# Mutating a minibinder against a PucR helix-turn-helix protein

The target is a PucR C-terminal helix-turn-helix domain-containing protein from Paenibacillus, possibly just one domain of it.

Target sequence: MTDNRFSAVQSELIVILEAIPPESMRLYVDRYLGRLEDAVIGDPDLLLTLETYVSCQGQISELASKLFIHRNTAAYRLMKLERLLNMQLKSTDSLLLLHLVFMFRSILEIRGKEVSLPEVNLSASHYKLSRKV

Starting binder sequence: DEEEEEEEEEVFEVYEQMEELEEEDPELYEELEALMDEVAEEYDFDDDMSSFFDTPKFYARIFLEFKEENA

A model of the two together, with the target as the first chain:
């Protein structure tokens, strides 16, 4: 499965990643994004900020530009995310782990459309037809 | 490392005030952002200096000075 949502490098990994059981993908995604669930209700841009930061390979200036926000706001949101995730977001290891989170979420979203549609498109923390509370 | 956590809590508290300013007086908040850019321009954020000054602590201190001058 090759999807336009994945980079060329990510597309080479998809063959392997799709062999992973979906429940294992959900647990992995939930391990990280589940920590953000309450915070995203009060600040819905946090998840978008994290996903964009990862897609920018950790470059804050590009993140701020893509989100049309000031650099001070981007820096603050990243500090908030670091605390919530208990991760140093500038580390290469953290970026690798988070790339995998968003790749799994994309794979699960595509498969969810083929079997059933979730009522919410916010988080991959639970996909048993429940909605965000 | 408790000292670092206390400093982070202070930054979070300042940013809550900055968020309130943005909601209550967006034009004044734009002036604050312009000041942040002016100060940051002196440090050339694009190279080896960005990690020291492109931080929430740096921006929070600029806000506190801005707030005193506009109080």

The site centers on a target helix. His70, in the adjoining loop, forms a polar patch with Arg71 and Asn72. Further along, Ala75, Tyr76 and Met79 offer a more hydrophobic surface, bordered by Lys80 and Arg83. The binder is a helical miniprotein of 71 residues.

All structures and outcomes here are computed predictions, and none is measured. Each mutant is compared with the reference, the best design so far, which at first is the starting binder.

## Met36→Gln

Met36, in the binder's second helix, rests against target His70 and Asn72. What happens with a polar glutamine here?

Result: The mutation is predicted to destabilize the complex. Gln36 hydrogen-bonds to Asn72, but the binder shifts and its Glu8 leaves target Met79. The new bond probably does not repay the lost methionine packing.

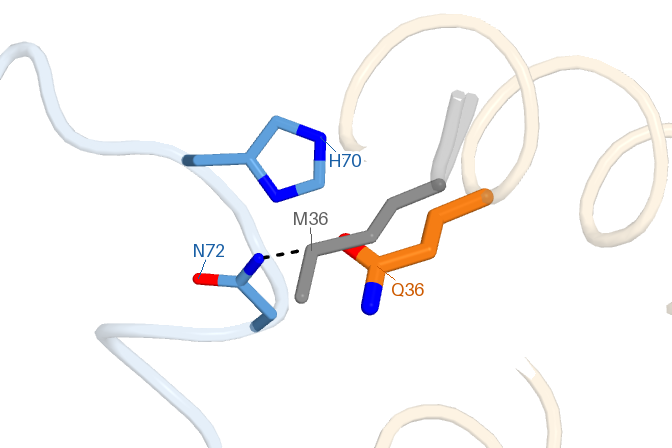
Met36→Gln beside target His70 and Asn72, with the old side chain gray, the new one orange and target residues blue. Throughout, dashed lines are the polar contacts of just the one model drawn; a bond that most other predictions lack is treated as absent in the text.

## Phe12→His, Met36→Asn and Asp54→Gln

Phe12, in the binder's first helix, lies across target Tyr76, Met79, Lys80 and Arg83. Met36 touches target His70 and Asn72, and third-helix Asp54 forms a salt bridge with target Arg71. How do histidine, asparagine and glutamine fare in their places?

Result: The predicted loss is large, and the binder cannot be placed reliably. Removing hydrophobic packing and a charge pair together may explain it, though no single mutation can be blamed.

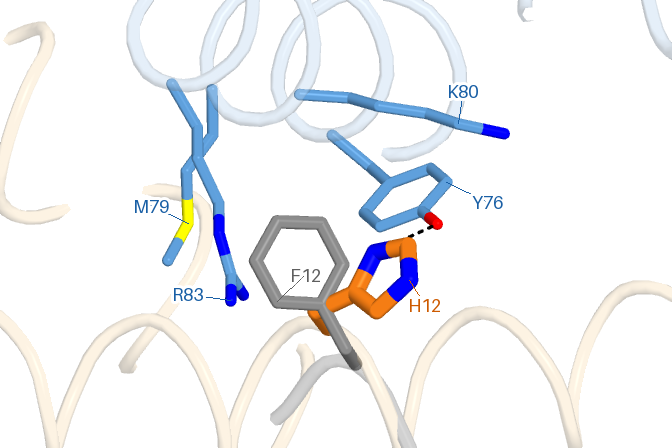
Phe12→His with target Tyr76, Met79, Lys80 and Arg83.

## Phe53→Leu

Phe53, in the binder's third helix, has no consistent contact with the target. What does the smaller leucine do?

Result: Predicted binding is about the same, so the reference stays. Leu53 grazes target Met79 and binder Thr55 meets target Ala75, while binder Asp54 loses its salt bridge to Arg71. These changes may cancel out.

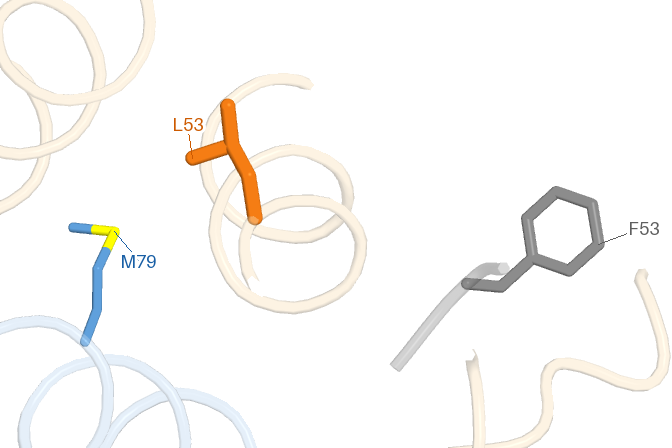
Phe53→Leu near target Met79, with the old binder overlaid on the new pose.

## Asp37→Pro

Asp37, in the binder's second helix, touches target His70 and hydrogen-bonds to it. What follows when it becomes proline?

Result: The modelled interaction gets much weaker, with no dependable bound arrangement. Proline lacks aspartate's hydrogen-bonding side chain and tends to disrupt helices, so it may also displace neighboring interface residues.

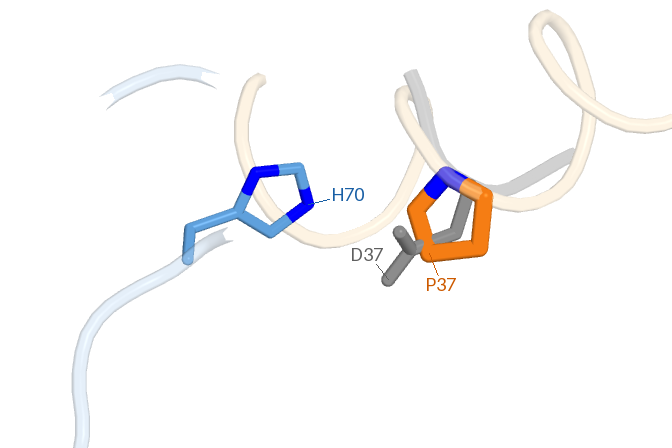
Asp37→Pro near target His70, with the mutant overlaid on the earlier pose.

## Phe12→Leu, Glu33→Asp and Tyr59→Phe

Binder Phe12 covers the patch around target Tyr76 and Met79. Second-helix Glu33 touches target His70 and bonds to it through its own backbone, while third-helix Tyr59 leans on target Arg71 and Asn72. What if each becomes a smaller relative?

Result: This mutant is predicted to bind far more weakly, and its position on the target is uncertain. Trimming several contacting side chains at once plausibly loosens the fit, but their effects cannot be separated.

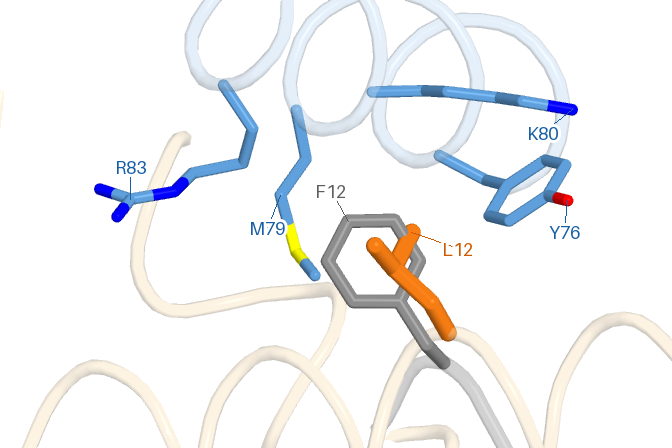
Phe12→Leu with target Tyr76, Met79, Lys80 and Arg83.

## Ser50→Ala, Phe52→Pro and Phe53→Leu

Ser50 sits in a binder loop, with Phe52 and Phe53 early in the third helix. None touches the target consistently. Does changing them to alanine, proline and leucine matter?

Result: Together they are predicted to stabilize the complex, and this mutant becomes the reference. Pro52 meets target Glu82, while Ala50 and Leu53 brush target Lys90 and Met79, respectively. Binder Asp47 replaces Asp54 in the salt bridge to Arg71, and binder Glu8 trades Met79 for a salt bridge to Arg83. Binder Glu19 reaches Tyr76, though binder Tyr15 loses its bond to the Asn72 backbone.

Proline often suits the start of a helix and may reposition the adjacent loop. Phe53→Leu changes little alone, which points to the other mutations or to the combination.

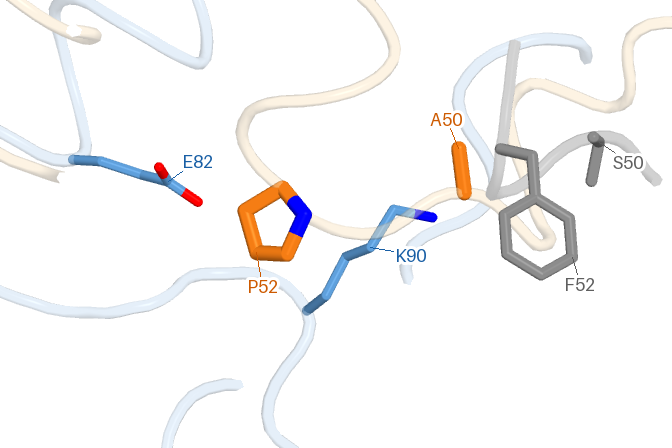
Phe52→Pro and Ser50→Ala near target Glu82 and Lys90, with the old binder overlaid on the new pose.

## Met36→Gln

In the current reference, binder Met36 still lies against target His70 and Asn72. How does glutamine fare in this setting?

Result: It is predicted to diminish binding sharply, leaving no trustworthy pose. A loss in both backgrounds suggests that this position needs nonpolar packing, even though its target partners are polar.

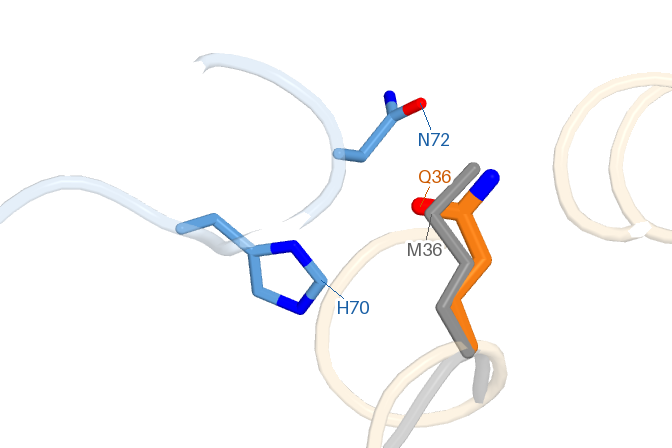
Met36→Gln near target His70 and Asn72, with the mutant overlaid on the earlier pose.

## Glu33→Gln

Binder Glu33 contacts target His70 through packing and a backbone hydrogen bond. What is the effect of glutamine, similar in shape but uncharged?

Result: The modelled interaction gets weaker, although Gln33 keeps those contacts. Binder Glu19 leaves target Tyr76, and binder Asp48 loses a bond to the backbone of target Ser61. Binder Tyr15 switches from the side chain of Asn72 to its backbone, and binder Pro56 gains contact with Ala75. The negative charge may matter near this basic part of the target.

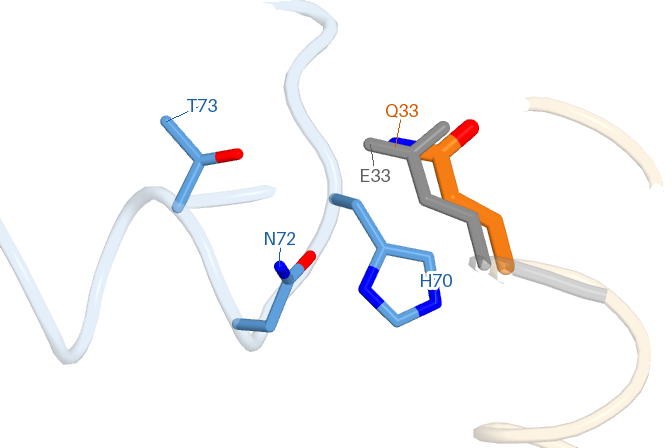
Glu33→Gln with target His70, Asn72 and Thr73.

## Pro56→Ala

Pro56, within the binder's third helix, sits against target Met79. What does alanine do there?

Result: The mutation is predicted to boost binding and is carried into the reference. Ala56 keeps the Met79 contact, binder Leu53 now settles against Met79 too, and binder Pro52 reaches target Leu78. Binder Tyr15 moves its hydrogen bond to the Asn72 backbone. Alanine probably allows a more regular helix that seats its neighbors better.

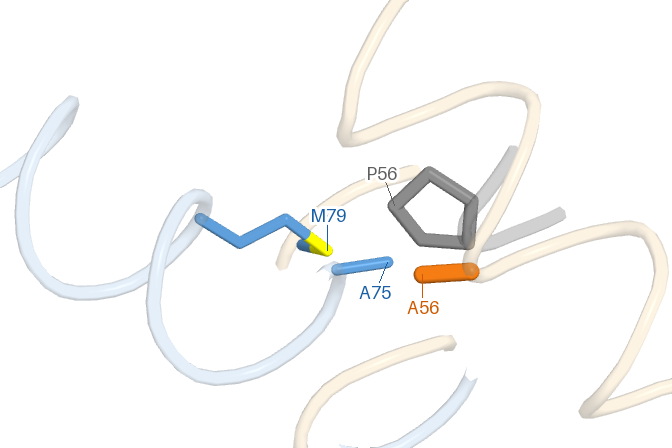
Pro56→Ala with target Ala75 and Met79.

## Met49→Glu

Met49, in the binder's loop, only skims target Lys90. How does a negative charge here affect the complex?

Result: Predicted binding is essentially unchanged, and the mutation is not kept. Glu49 also just skims Lys90 and forms no salt bridge, so merely placing opposite charges nearby seems insufficient.

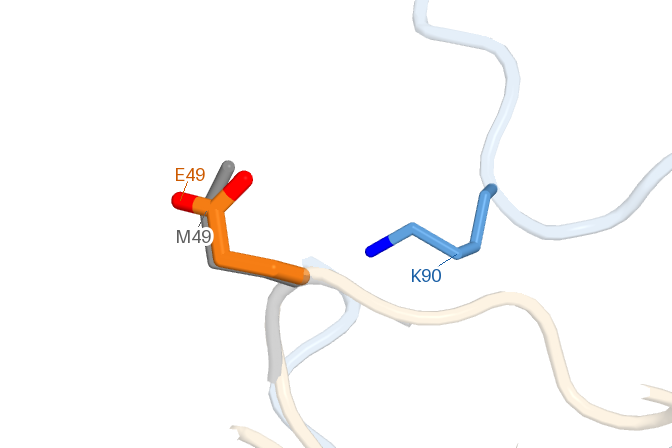
Met49→Glu near target Lys90.

## Tyr29→His

Tyr29, in the binder's second helix, hydrogen-bonds to target Asn72. What happens with the shorter histidine?

Result: The modelled interaction holds about level, and the reference stays. His29 makes no lasting target contact. The bond appears dispensable, perhaps because other binder residues still surround Asn72.

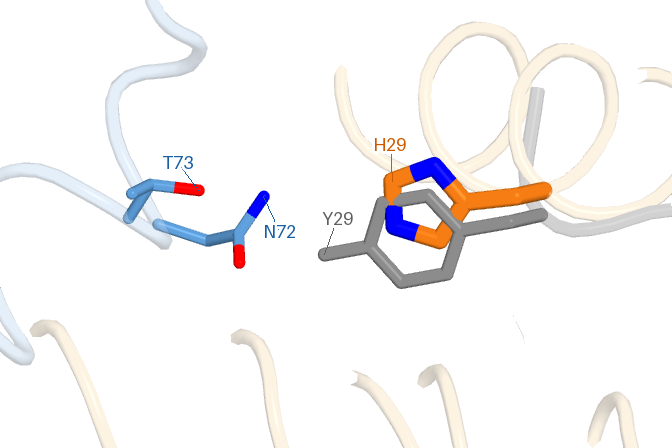
Tyr29→His with target Asn72 and Thr73.

## Met18→Leu

Met18, in the binder's first helix, makes glancing contact with target Asn72. Does branched leucine alter things?

Result: There is no clear predicted gain or loss, so Met18 remains. Leu18 is just as peripheral, which may explain the tolerance. Binder Tyr15 adds a bond to the Asn72 side chain without evident benefit.

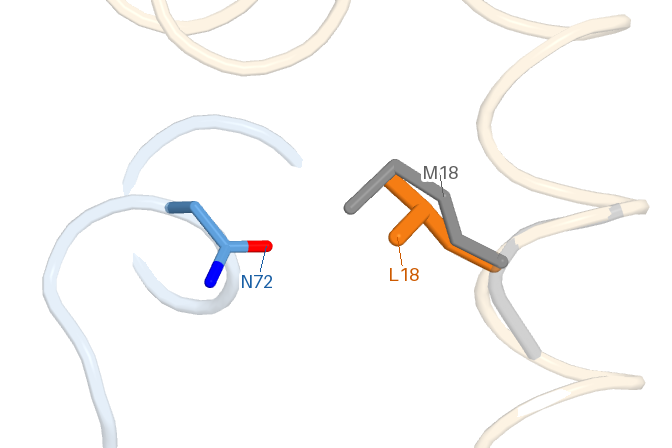
Met18→Leu near target Asn72.

## Glu8→Gln

Glu8, in the binder's first helix, now only brushes target Met79 and Arg83. What comes of removing its charge?

Result: The mutant is predicted to bind about as tightly as the reference and is set aside. Gln8 rests against Met79. The charge probably contributes little at this edge of the interface.

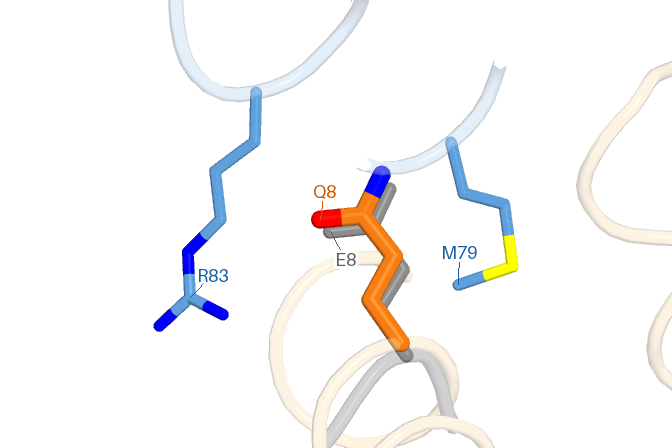
Glu8→Gln with target Met79 and Arg83.

## Phe12→Gln, Ala40→Val and Ser51→Ile

Binder Phe12 spans target Tyr76, Met79, Lys80 and Arg83. Second-helix Ala40 lightly touches target Arg71, as loop residue Ser51 does target Lys90. How do glutamine, valine and isoleucine compare?

Result: The combination gives a predicted loss. Gln12 retains only Tyr76, Val40 still grazes Arg71, and Ile51 has no consistent contact. Binder Glu9 loses its salt bridge to Arg83, and binder Asp47 and Ala56 stop packing against Arg71 and Met79, respectively, though binder Pro52 reaches Met79. Losing the aromatic ring is a likely cause, but it is not tested alone.

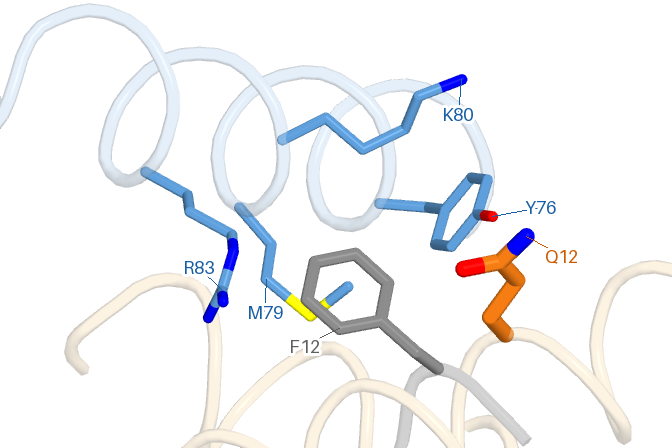
Phe12→Gln with target Tyr76, Met79, Lys80 and Arg83.

## Tyr59→Asn

Binder Tyr59 lies against target His70, Arg71 and Asn72 and hydrogen-bonds to Arg71. What if a small amide replaces its ring?

Result: The predicted stability of the complex hardly moves, and Tyr59 is retained. Asn59 touches Asn72 and hydrogen-bonds to it. Binder Asp37 gains packing against His70, and binder Tyr15 shifts its bond to the Asn72 side chain. These contacts may compensate for the missing ring.

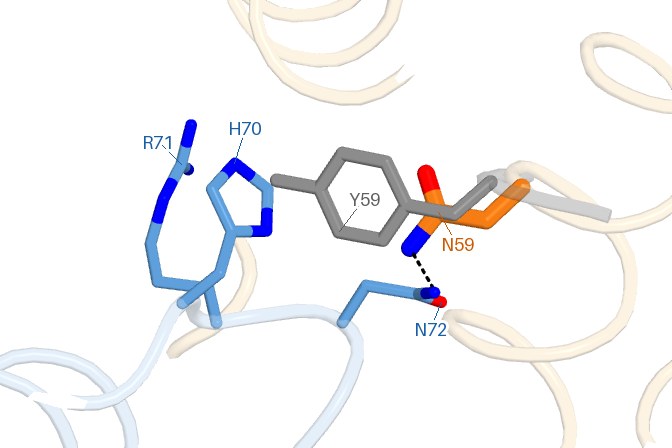
Tyr59→Asn with target His70, Arg71 and Asn72.

## Glu33→Tyr

Binder Glu33 rests on target His70. How does a large aromatic side chain fare there?

Result: The mutant is predicted to bind more weakly, even though Tyr33 touches target His70 and Asn72 and hydrogen-bonds to target Thr73. The contacts do not explain the loss. As with glutamine, the missing negative charge may be responsible.

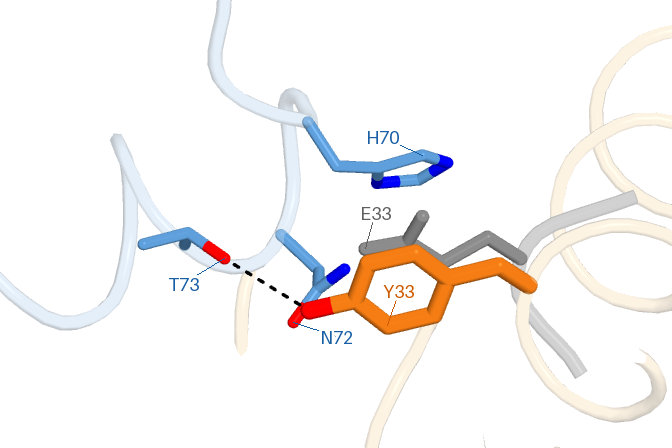
Glu33→Tyr with target His70, Asn72 and Thr73.

## Glu9→Asp, Asp48→Gln and Ala50→Arg

Glu9, in the binder's first helix, forms a salt bridge with target Arg83. In the binder's loop, Asp48 touches target Gln59 and hydrogen-bonds to target Ile60, Ser61 and Lys90, while Ala50 grazes Ile60 and Lys90. What do aspartate, glutamine and arginine change?

Result: Predicted binding stays much the same, and the reference stands. Asp9 keeps the salt bridge, Gln48 only brushes Gln59, and Arg50 makes the same faint contacts as alanine. Binder Asp37 and Asp47 lose their salt bridges to Arg71, and Asp47 its packing too. The contacts leave it unclear why these losses cost so little.

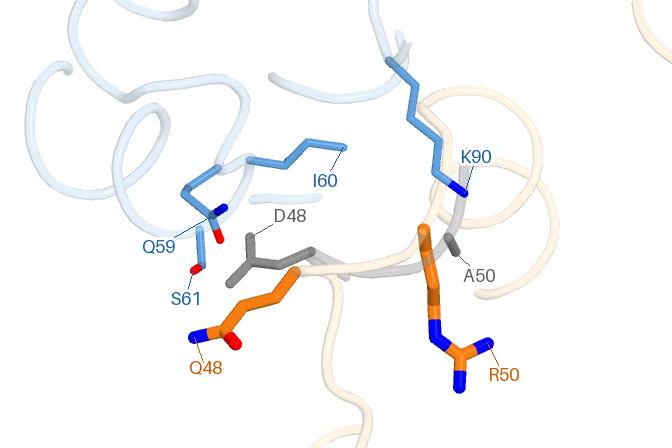
Asp48→Gln and Ala50→Arg with target Gln59, Ile60, Ser61 and Lys90.

## The final design and what the target wants

The best design carries Ser50→Ala, Phe52→Pro, Phe53→Leu and Pro56→Ala. It is predicted to bind far more tightly than the starting binder, and its interface is modelled with confidence.

Final binder sequence: DEEEEEEEEEVFEVYEQMEELEEEDPELYEELEALMDEVAEEYDFDDDMASPLDTAKFYARIFLEFKEENA

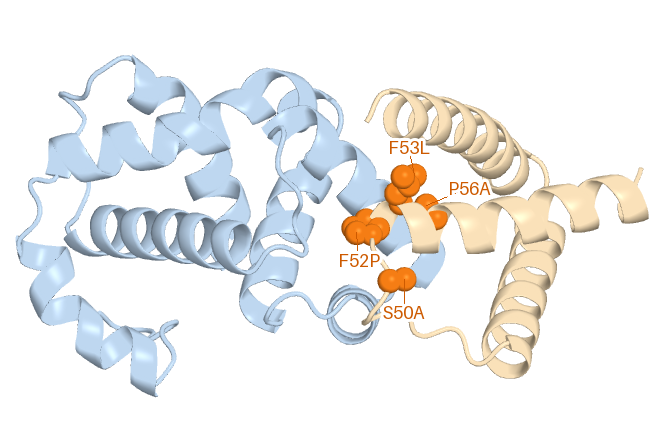
The whole final complex, with the target pale blue, the binder pale orange and side chains that differ from the start as orange spheres.

The predictions favor hydrophobic cover around target Tyr76 and Met79, supplied by binder Val11, Phe12, Tyr15, Leu53 and Ala56. Phenylalanine looks safest at position 12, although every replacement comes with other mutations. An acid at binder position 9 pairs with target Arg83. In the third helix, the favored arrangement has proline at 52, against target Leu78 and Glu82, and alanine at 56.

Around target His70, Arg71 and Asn72, the predictions favor nonpolar binder Met36 flanked by acidic Glu33 and Asp37. Binder positions 8, 18, 29, 49 and 59 tolerate the substitutions tried, as do 9, 48 and 50 when changed together.

The predictions argue against a polar amide at binder position 36, a neutral residue at 33, and proline within the helices at 37 or 56. They also caution against giving up packing or charge simply to add a hydrogen bond.